Designing a nanobody against a Natronosalvus DUF7344 domain

The starting design was a 119-residue nanobody that sat against a largely helical face of a DUF7344 domain-containing protein from Natronosalvus. All structures and binding effects described here came from computation rather than measurement.

Target sequence: MDLIFTALSAGPRRRVLAELYDQPVDGVQVPEAILNDGEERRDLEIALYHKHLPLLDDYGFIDWDPKTNRVAKGRRFDDLQPVLESFNDQADEVSIPCPREAQS

Starting nanobody: QVQLVESGGGLVQAGGSLRLSCTASGRTSSIFNMAWFRQAPGKEREFLATVYLKKDVTYYMDSVKGRFTISRDKGKNTVYLQMDSLKPEDTAVYYCTAELRDNFGYKYWGQGTQVTVSS

Predicted starting complex, target first:
Amino acid sequence: MDLIFTALSAGPRRRVLAELYDQPVDGVQVPEAILNDGEERRDLEIALYHKHLPLLDDYGFIDWDPKTNRVAKGRRFDDLQPVLESFNDQADEVSIPCPREAQS
Amino acid sequence: QVQLVESGGGLVQAGGSLRLSCTASGRTSSIFNMAWFRQAPGKEREFLATVYLKKDVTYYMDSVKGRFTISRDKGKNTVYLQMDSLKPEDTAVYYCTAELRDNFGYKYWGQGTQVTVSS
Repeated sequence: MDLIFTALSAGPRRRVLAELYDQPVDGVQVPEAILNDGEERRDLEIALYHKHLPLLDDYGFIDWDPKTNRVAKGRRFDDLQPVLESFNDQADEVSIPCPREAQS
Repeated sequence: QVQLVESGGGLVQAGGSLRLSCTASGRTSSIFNMAWFRQAPGKEREFLATVYLKKDVTYYMDSVKGRFTISRDKGKNTVYLQMDSLKPEDTAVYYCTAELRDNFGYKYWGQGTQVTVSS
């Protein structure tokens, strides 16, 4: 439980995990798959490499290939499934007609 | 609790090399990530390089990429920073840091070692 709480306690980590939940086949390419509009790519890269990807990989929730920067589900990813399912249901329900600008 | 001790700082001429060491003690089995920072007088601390210990993944800021190399001694909790082609702009106090998987959010710091590059 403490590992799950820690994994989900930061935005970039939640975005990586949610993206993996939605991608059943080959994982995702970082930082591209999780870069938000208006977010600095360089700042996200530093945070991912310095902190977030090492933490998630060490916990076993992802399997990070540092040569390609692809991230796949790790051996412990299934422990997160129920929580991520709840988040994705919530995200789908708040889809608004005016996309990214409406949220600002 | 973790303690970090840096060594290897000193005075070197521009173009020269130094190798810094950082040895961790205490609850070292929980360390998953170690990094190097520096702070020049009157400036903010600057992140330089990091190593993810499980996979030996390194990452470097552009200011030092190609000149600095982070490495570690397997079987010990020691990381190194090899600094080549040193410039006067590299003059700073260099700090080692560690992050523990079971105390996430807290970064442990060494006391620093002075590096001075003369022209």

Residues are numbered sequentially along each chain, not by an antibody convention. The nanobody's CDR2 lay along the target from Ile46 to Pro66, CDR1 met target Pro54, Leu55 and Asp58, and CDR3 reached toward target Thr6 and Arg13. Each variant was built on the best design so far, the running best, and every edit names a binder position.

1. Following Arg101Gly + Phe104Lys, the target was predicted to be bound far worse than by the starting design. In CDR3, Arg101 had formed a salt bridge with target Asp58, and Phe104 had rested against target Thr6, Arg13, Lys51 and Leu55. The variant had no reliable pose, perhaps because it removed a charge pair and put a positive charge beside basic target residues.

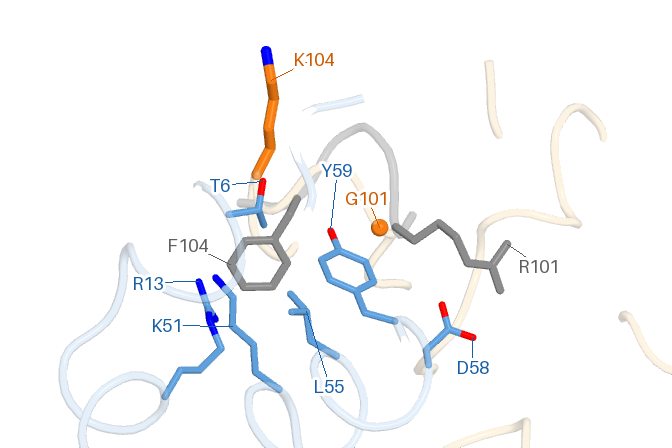
Arg101Gly + Phe104Lys near target Arg13, Lys51 and Asp58, with old side chains in gray, new ones in orange and target residues in blue. These views use one predicted model apiece and draw its polar contacts as dashes; some don't hold up in repeat predictions, and the text doesn't count them.

2. For the binder carrying Tyr52Leu + Lys54Val + Phe104Gln, predicted association was strongly disfavored relative to the running best. In CDR2, Tyr52 had touched target Pro54 and Trp64 and hydrogen-bonded to target Asp57 and the Asp58 backbone, while Lys54 paired with that same Asp57. Leucine and valine side chains can make neither polar interaction, and the model could not place this binder.

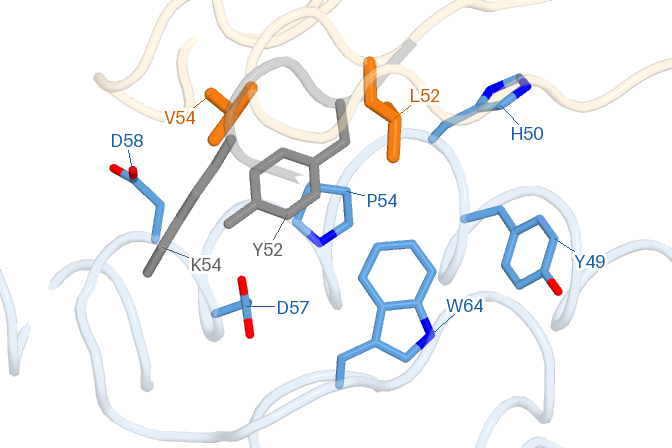
Tyr52Leu and Lys54Val beside target Pro54, Asp57, Asp58 and Trp64.

3. The Thr50Val + Tyr52Phe + Tyr59Ser variant was predicted to bind much less strongly. Binder Thr50 had contacted target His50, and binder Tyr59 had covered target Ile46 and Tyr49. These CDR2 edits removed hydroxyls at 50 and 52 and a ring at 59, and any of those losses might explain why no convincing complex emerged.

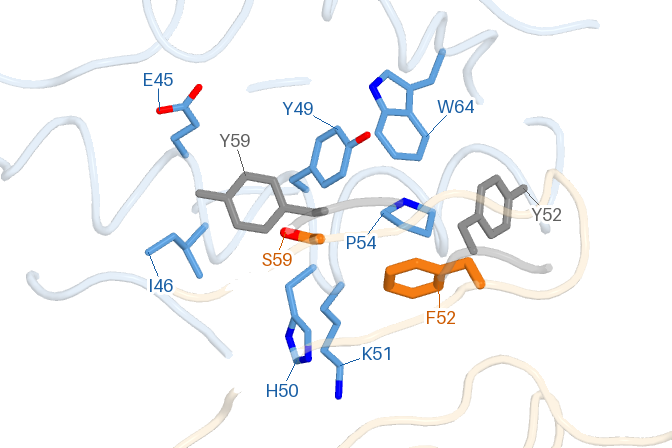
Tyr52Phe and Tyr59Ser with target Ile46, Tyr49, Pro54 and Trp64.

4. In the Leu100Val + Phe104Tyr + Gly105Ala variant, the modelled bond with the target was far weaker than in the running best, and the pose was uncertain. Of these CDR3 residues, only Phe104 had touched the target consistently. The contacts offered little explanation, though the loop's shape may have changed.

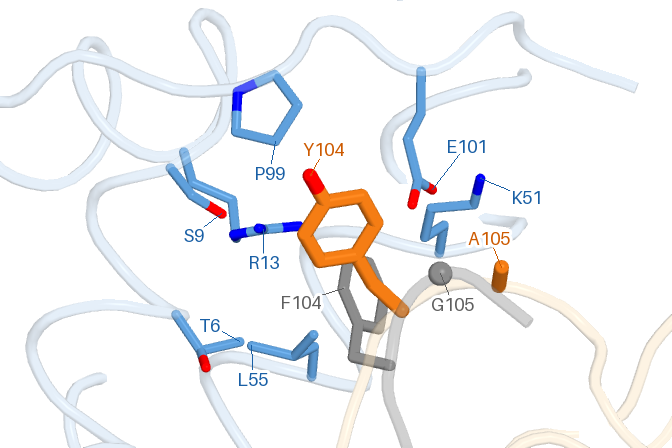
Phe104Tyr and Gly105Ala near target Thr6, Arg13, Lys51 and Leu55.

5. Following Glu99Asn + Tyr106Ser, the target was predicted to be bound better, and this variant became the running best. Position 99 only grazed target His50 and Lys51 before and after, and position 106 made no lasting contact, so the effect was probably indirect. Binder Asn33 now touched target Pro54, binder Thr50 reached target Tyr49, and binder Tyr59 hydrogen-bonded to target Glu45. Meanwhile, Arg101 lost a backbone hydrogen bond to target Tyr59, and Phe104 eased away from target Thr6.

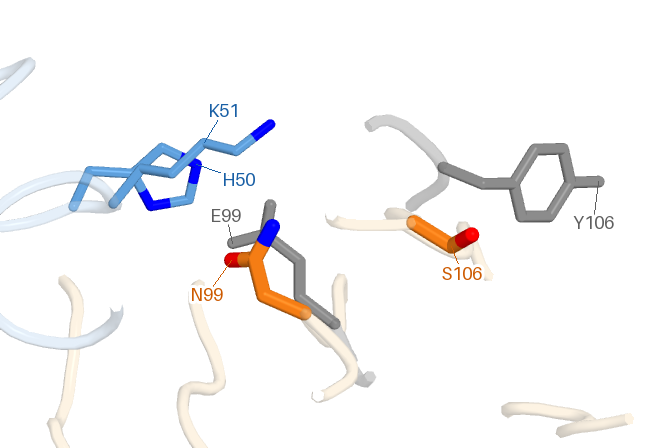
Glu99Asn + Tyr106Ser with target His50 and Lys51.

6. For the binder carrying Asn99Glu + Asn103Asp + Ser106Tyr, predicted association was disfavored relative to the running best. This reversed both earlier edits and added an acid to CDR3. Asn103 had hydrogen-bonded to target Asp2 and, through its backbone, to target Thr6, whereas aspartate held neither, plausibly because Asp2 repelled it. The restored Tyr106 leaned on target His50, but framework Phe37 lost its contact there.

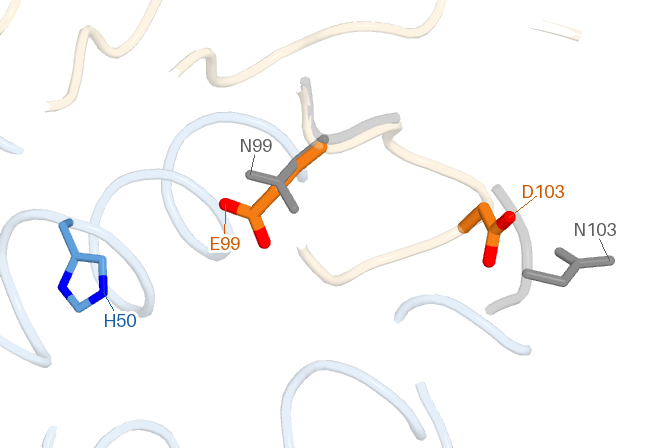
Asn103Asp and Asn99Glu with target His50, the old binder laid onto the new pose.

7. The Tyr52Ile + Lys55Met + Tyr59Val variant was expected to bind far less strongly and found no dependable placement. Binder Lys55 had formed salt bridges with target Asp57 and Asp63 and a hydrogen bond to the target's Trp64 backbone. Methionine has similar reach but no charge, and both CDR2 tyrosines went too, leaving much less to complement an acidic surface.

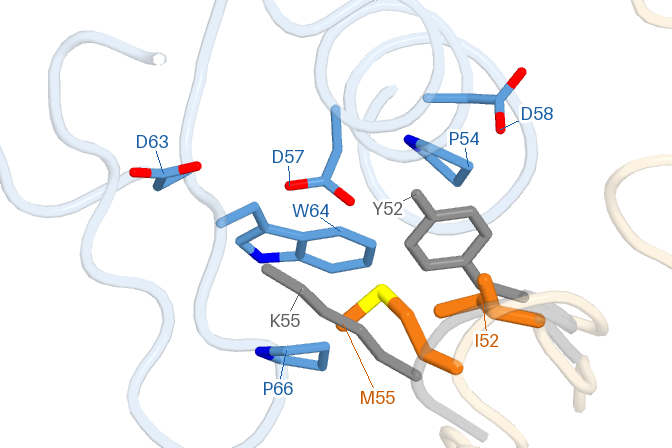
Tyr52Ile and Lys55Met beside target Asp57, Asp63 and Trp64.

8. In the Lys55Tyr + Phe104Tyr variant, the computed bond with the target was weaker than in the running best. Tyr55 lay against target Pro66, giving up the lysine's salt bridges and hydrogen bond. Position 104 merely brushed target Thr6 with either ring, so the lost charge looked the likelier cause.

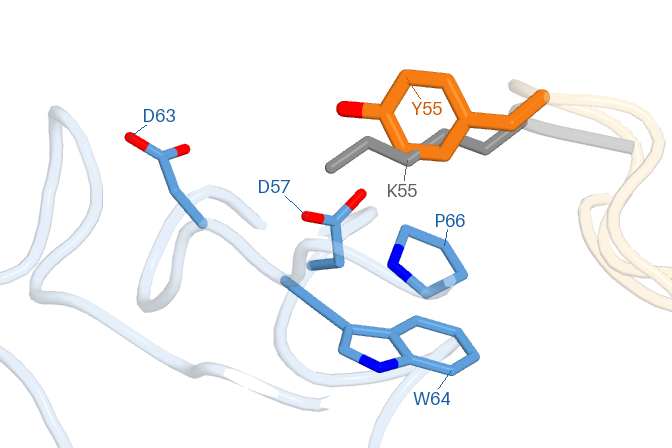
Lys55Tyr with target Asp57, Asp63, Trp64 and Pro66.

9. Following Val57Ser + Asn99Gly, the target was predicted to be bound far worse, in no well-defined orientation. Binder Val57 had nestled among target Tyr49, Trp64 and Pro66, a nonpolar setting that would suit serine poorly. Asn99 had made little contact, but glycine could also have loosened the base of CDR3.

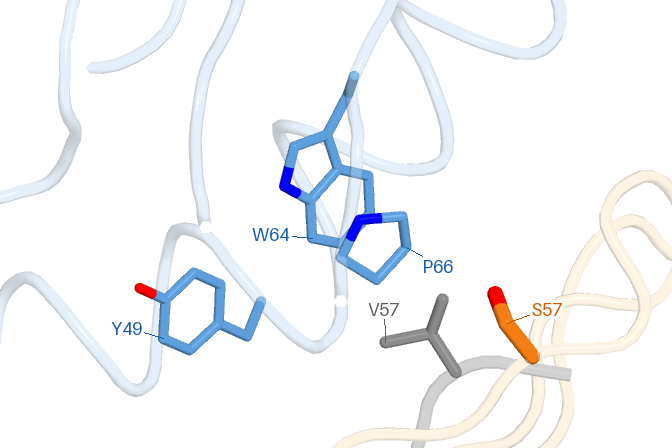
Val57Ser among target Tyr49, Trp64 and Pro66.

10. For the binder carrying Lys54Asn + Val57Leu + Tyr59Arg, predicted association was heavily disfavored, and no trustworthy pose appeared. Asparagine could not keep the salt bridge from binder Lys54 to target Asp57. Leucine may have crowded the valine's niche, and arginine replaced the ring that had covered target Ile46 and Tyr49.

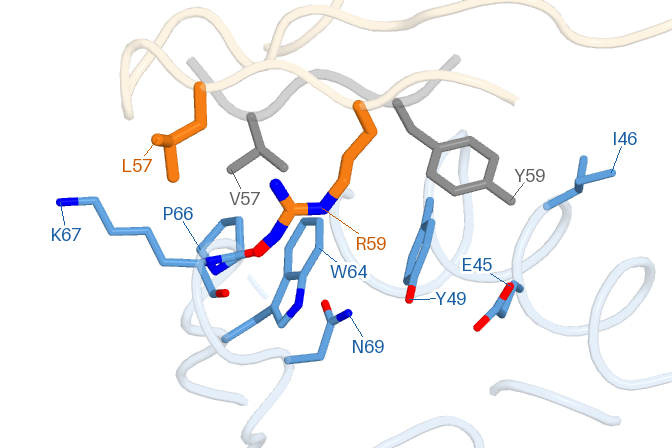
Tyr59Arg and Val57Leu near target Glu45, Ile46, Tyr49 and Trp64.

11. The Asn33Ala + Asn103Tyr variant was predicted to bind less strongly. In CDR1, alanine lost Asn33's hydrogen bond to the target's His50 backbone and its contact with target Pro54. Tyr103 still touched target Asp2 and kept the backbone hydrogen bond to target Thr6, though it no longer hydrogen-bonded to Asp2. Either loss could have contributed.

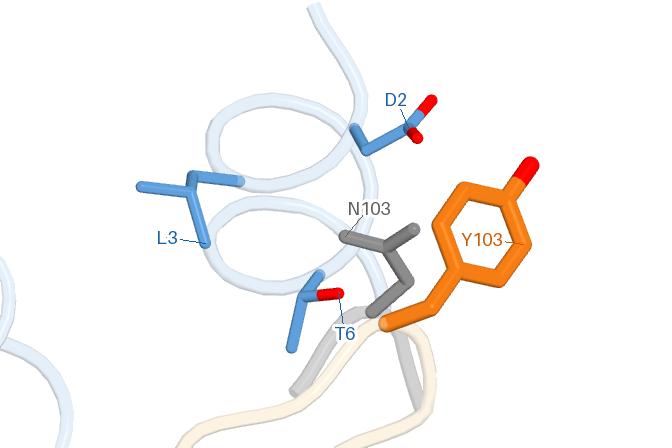
Asn103Tyr beside target Asp2, Leu3 and Thr6.

12. In the Tyr52Asp + Phe104Tyr variant, the modelled bond with the target was far weaker, and the binder could not be positioned with confidence. Phe104 had been peripheral in the running best. Aspartate at 52, however, removed a well-connected ring and would bring negative charge toward target Asp57 and Asp58, making it the more plausible cause.

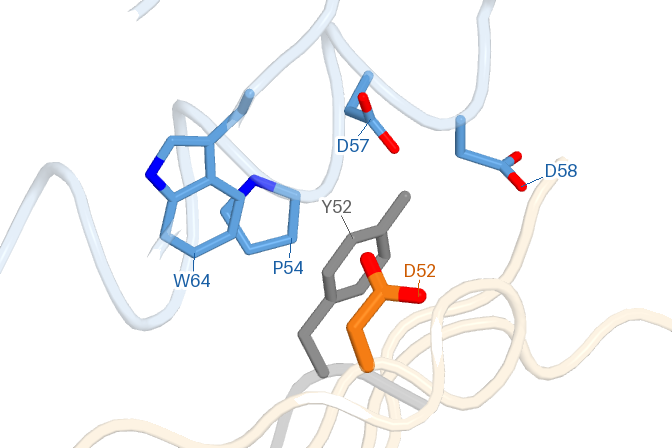
Tyr52Asp with target Pro54, Asp57, Asp58 and Trp64.

13. Following Lys55Arg + Arg101Ile, the target was predicted to be bound far worse than by the running best. Arg55 preserved the lysine's interactions, while Ile101 touched target Asp58 and Tyr59 but could not form a salt bridge. Some contacts appeared elsewhere, and CDR1 lost others. The pattern pointed toward the missing charge at 101, without isolating it.

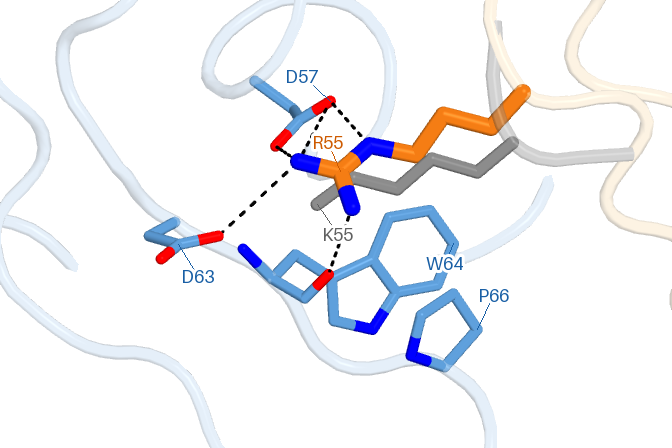
Lys55Arg beside target Asp57, Asp63 and Trp64.

14. For the binder carrying Tyr52Lys + Tyr59Phe + Gly105Tyr, predicted association was strongly disfavored, with no settled pose. Lysine offered a charge suited to target Asp57 but gave up the ring at 52, and phenylalanine lacked the hydroxyl for target Glu45. A bulky residue at 105 may also have disturbed the glycine's backbone hydrogen bond to target Lys51.

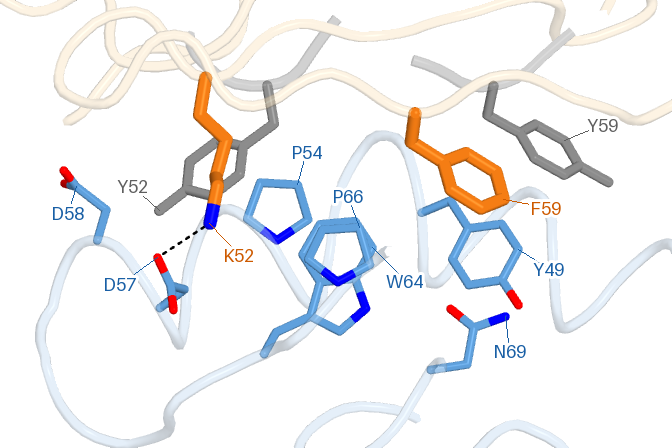
Tyr52Lys and Tyr59Phe near target Tyr49, Pro54, Asp57 and Trp64.

15. The Thr50Val + Arg101Gly variant was expected to bind much less strongly, and its placement was unreliable. Valine roughly matches the shape of binder Thr50, which had touched target Tyr49 and His50, but lacks its hydroxyl. Glycine again removed the salt bridge to target Asp58, consistent with a need for positive charge at 101.

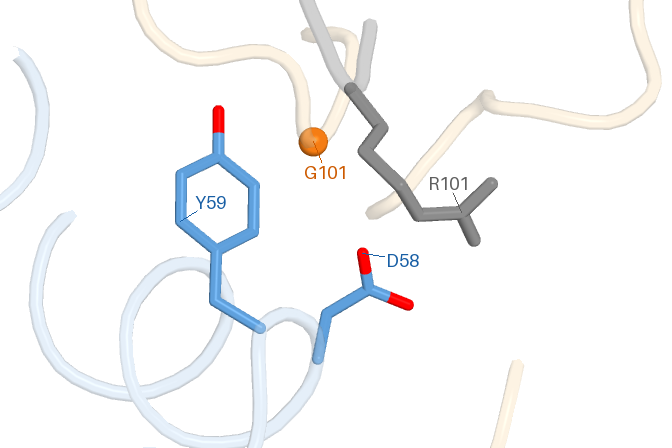
Arg101Gly with target Asp58 and Tyr59, the variant laid onto the earlier design's pose.

16. In the Phe32Ile + Asn103Tyr + Lys107Glu variant, the computed bond with the target was stronger, making this the running best. Ile32 kept the phenylalanine's contacts with target Pro54, Leu55 and Asp58. Tyr103 traded target Asp2 for Met1 and retained its backbone hydrogen bond to target Thr6. Glu107 hydrogen-bonded to target His50 as lysine had, since histidine can donate or accept. Binder Asn99 also gained a hydrogen bond to the His50 backbone, while binder Tyr52 lost its packing against target Asp58. No edit could be credited alone, but Asn103Tyr was tolerated here, casting suspicion on Asn33Ala in variant 11.

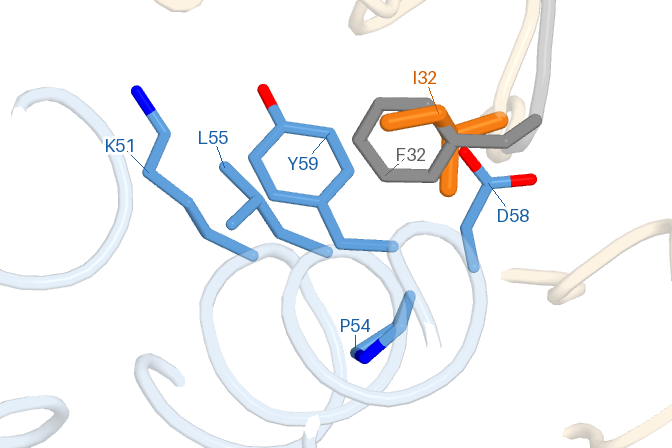
Phe32Ile beside target Pro54, Leu55 and Asp58.

17. Following Ile32Thr + Asn33Arg, the target was predicted to be bound far worse, and no credible complex formed. Threonine offered less nonpolar surface to target Pro54 and Leu55. Arginine was probably too long for the spot where asparagine had met the target's His50 backbone.

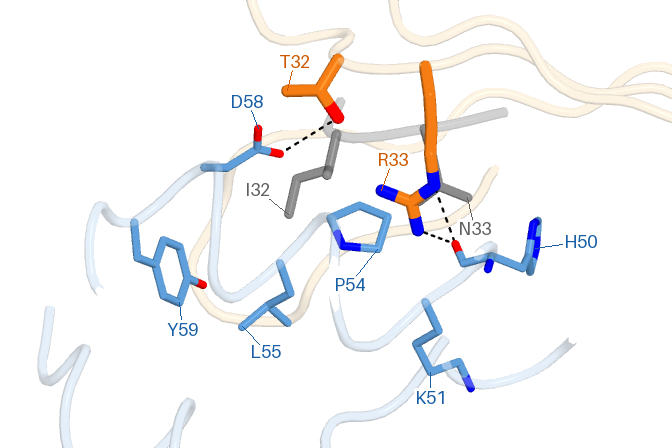
Ile32Thr + Asn33Arg near target His50, Lys51, Pro54 and Leu55.

18. For the binder carrying Ile32Pro + Tyr59Gly + Asp102Glu, predicted association was strongly disfavored relative to the running best. Pro32 touched only target Asp58, and Gly59 lost the tyrosine's hold on target Glu45, Ile46 and Tyr49. Glu102 dropped a backbone hydrogen bond to target Tyr59, although Arg101 gained one. Binder Asn99 and Tyr103 lost interactions too, suggesting disruption across all three loops.

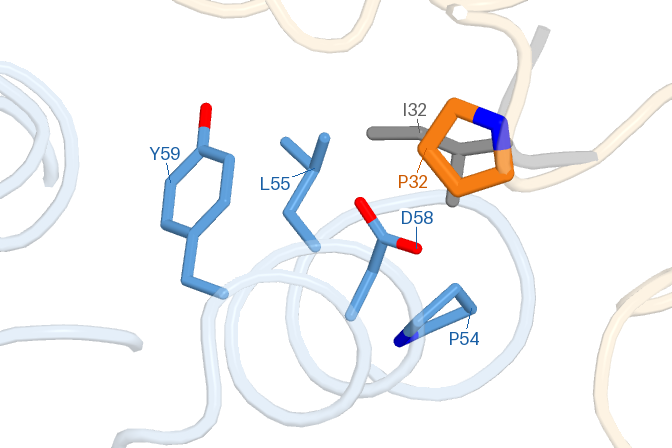
Ile32Pro with target Pro54, Leu55, Asp58 and Tyr59.

The best design overall was variant 16, carrying Phe32Ile + Glu99Asn + Asn103Tyr + Tyr106Ser + Lys107Glu. It was predicted to bind far better than the starting design, with moderate confidence in the modelled interface.

Final nanobody: QVQLVESGGGLVQAGGSLRLSCTASGRTSSIINMAWFRQAPGKEREFLATVYLKKDVTYYMDSVKGRFTISRDKGKNTVYLQMDSLKPEDTAVYYCTANLRDYFGSEYWGQGTQVTVSS

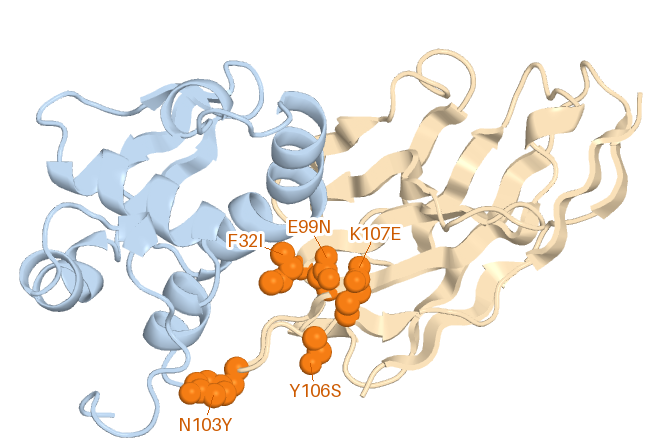
The final complex, with the target in pale blue, the binder in pale orange and side chains that differ from the start as orange spheres.

Because edits always came in groups, the lessons for individual positions remained inferences. The predictions favored keeping CDR2 intact: tyrosine at binder position 52 for target Pro54, Asp57 and Trp64, tyrosine at 59 for target Glu45, Ile46 and Tyr49, and a compact valine at 57. They favored positive charge at binder positions 55 and 101, facing target Asp57, Asp63 and Asp58, and a hydrophobic side chain at 32 over target Pro54 and Leu55. Around target His50, they favored binder Thr50, Asn33 and Asn99, with Glu107 as a further hydrogen-bond partner and framework phenylalanines packed alongside. They argued against replacing either CDR2 tyrosine, removing those positive charges, or placing acids at binder positions 52 and 103, next to the target's own aspartates.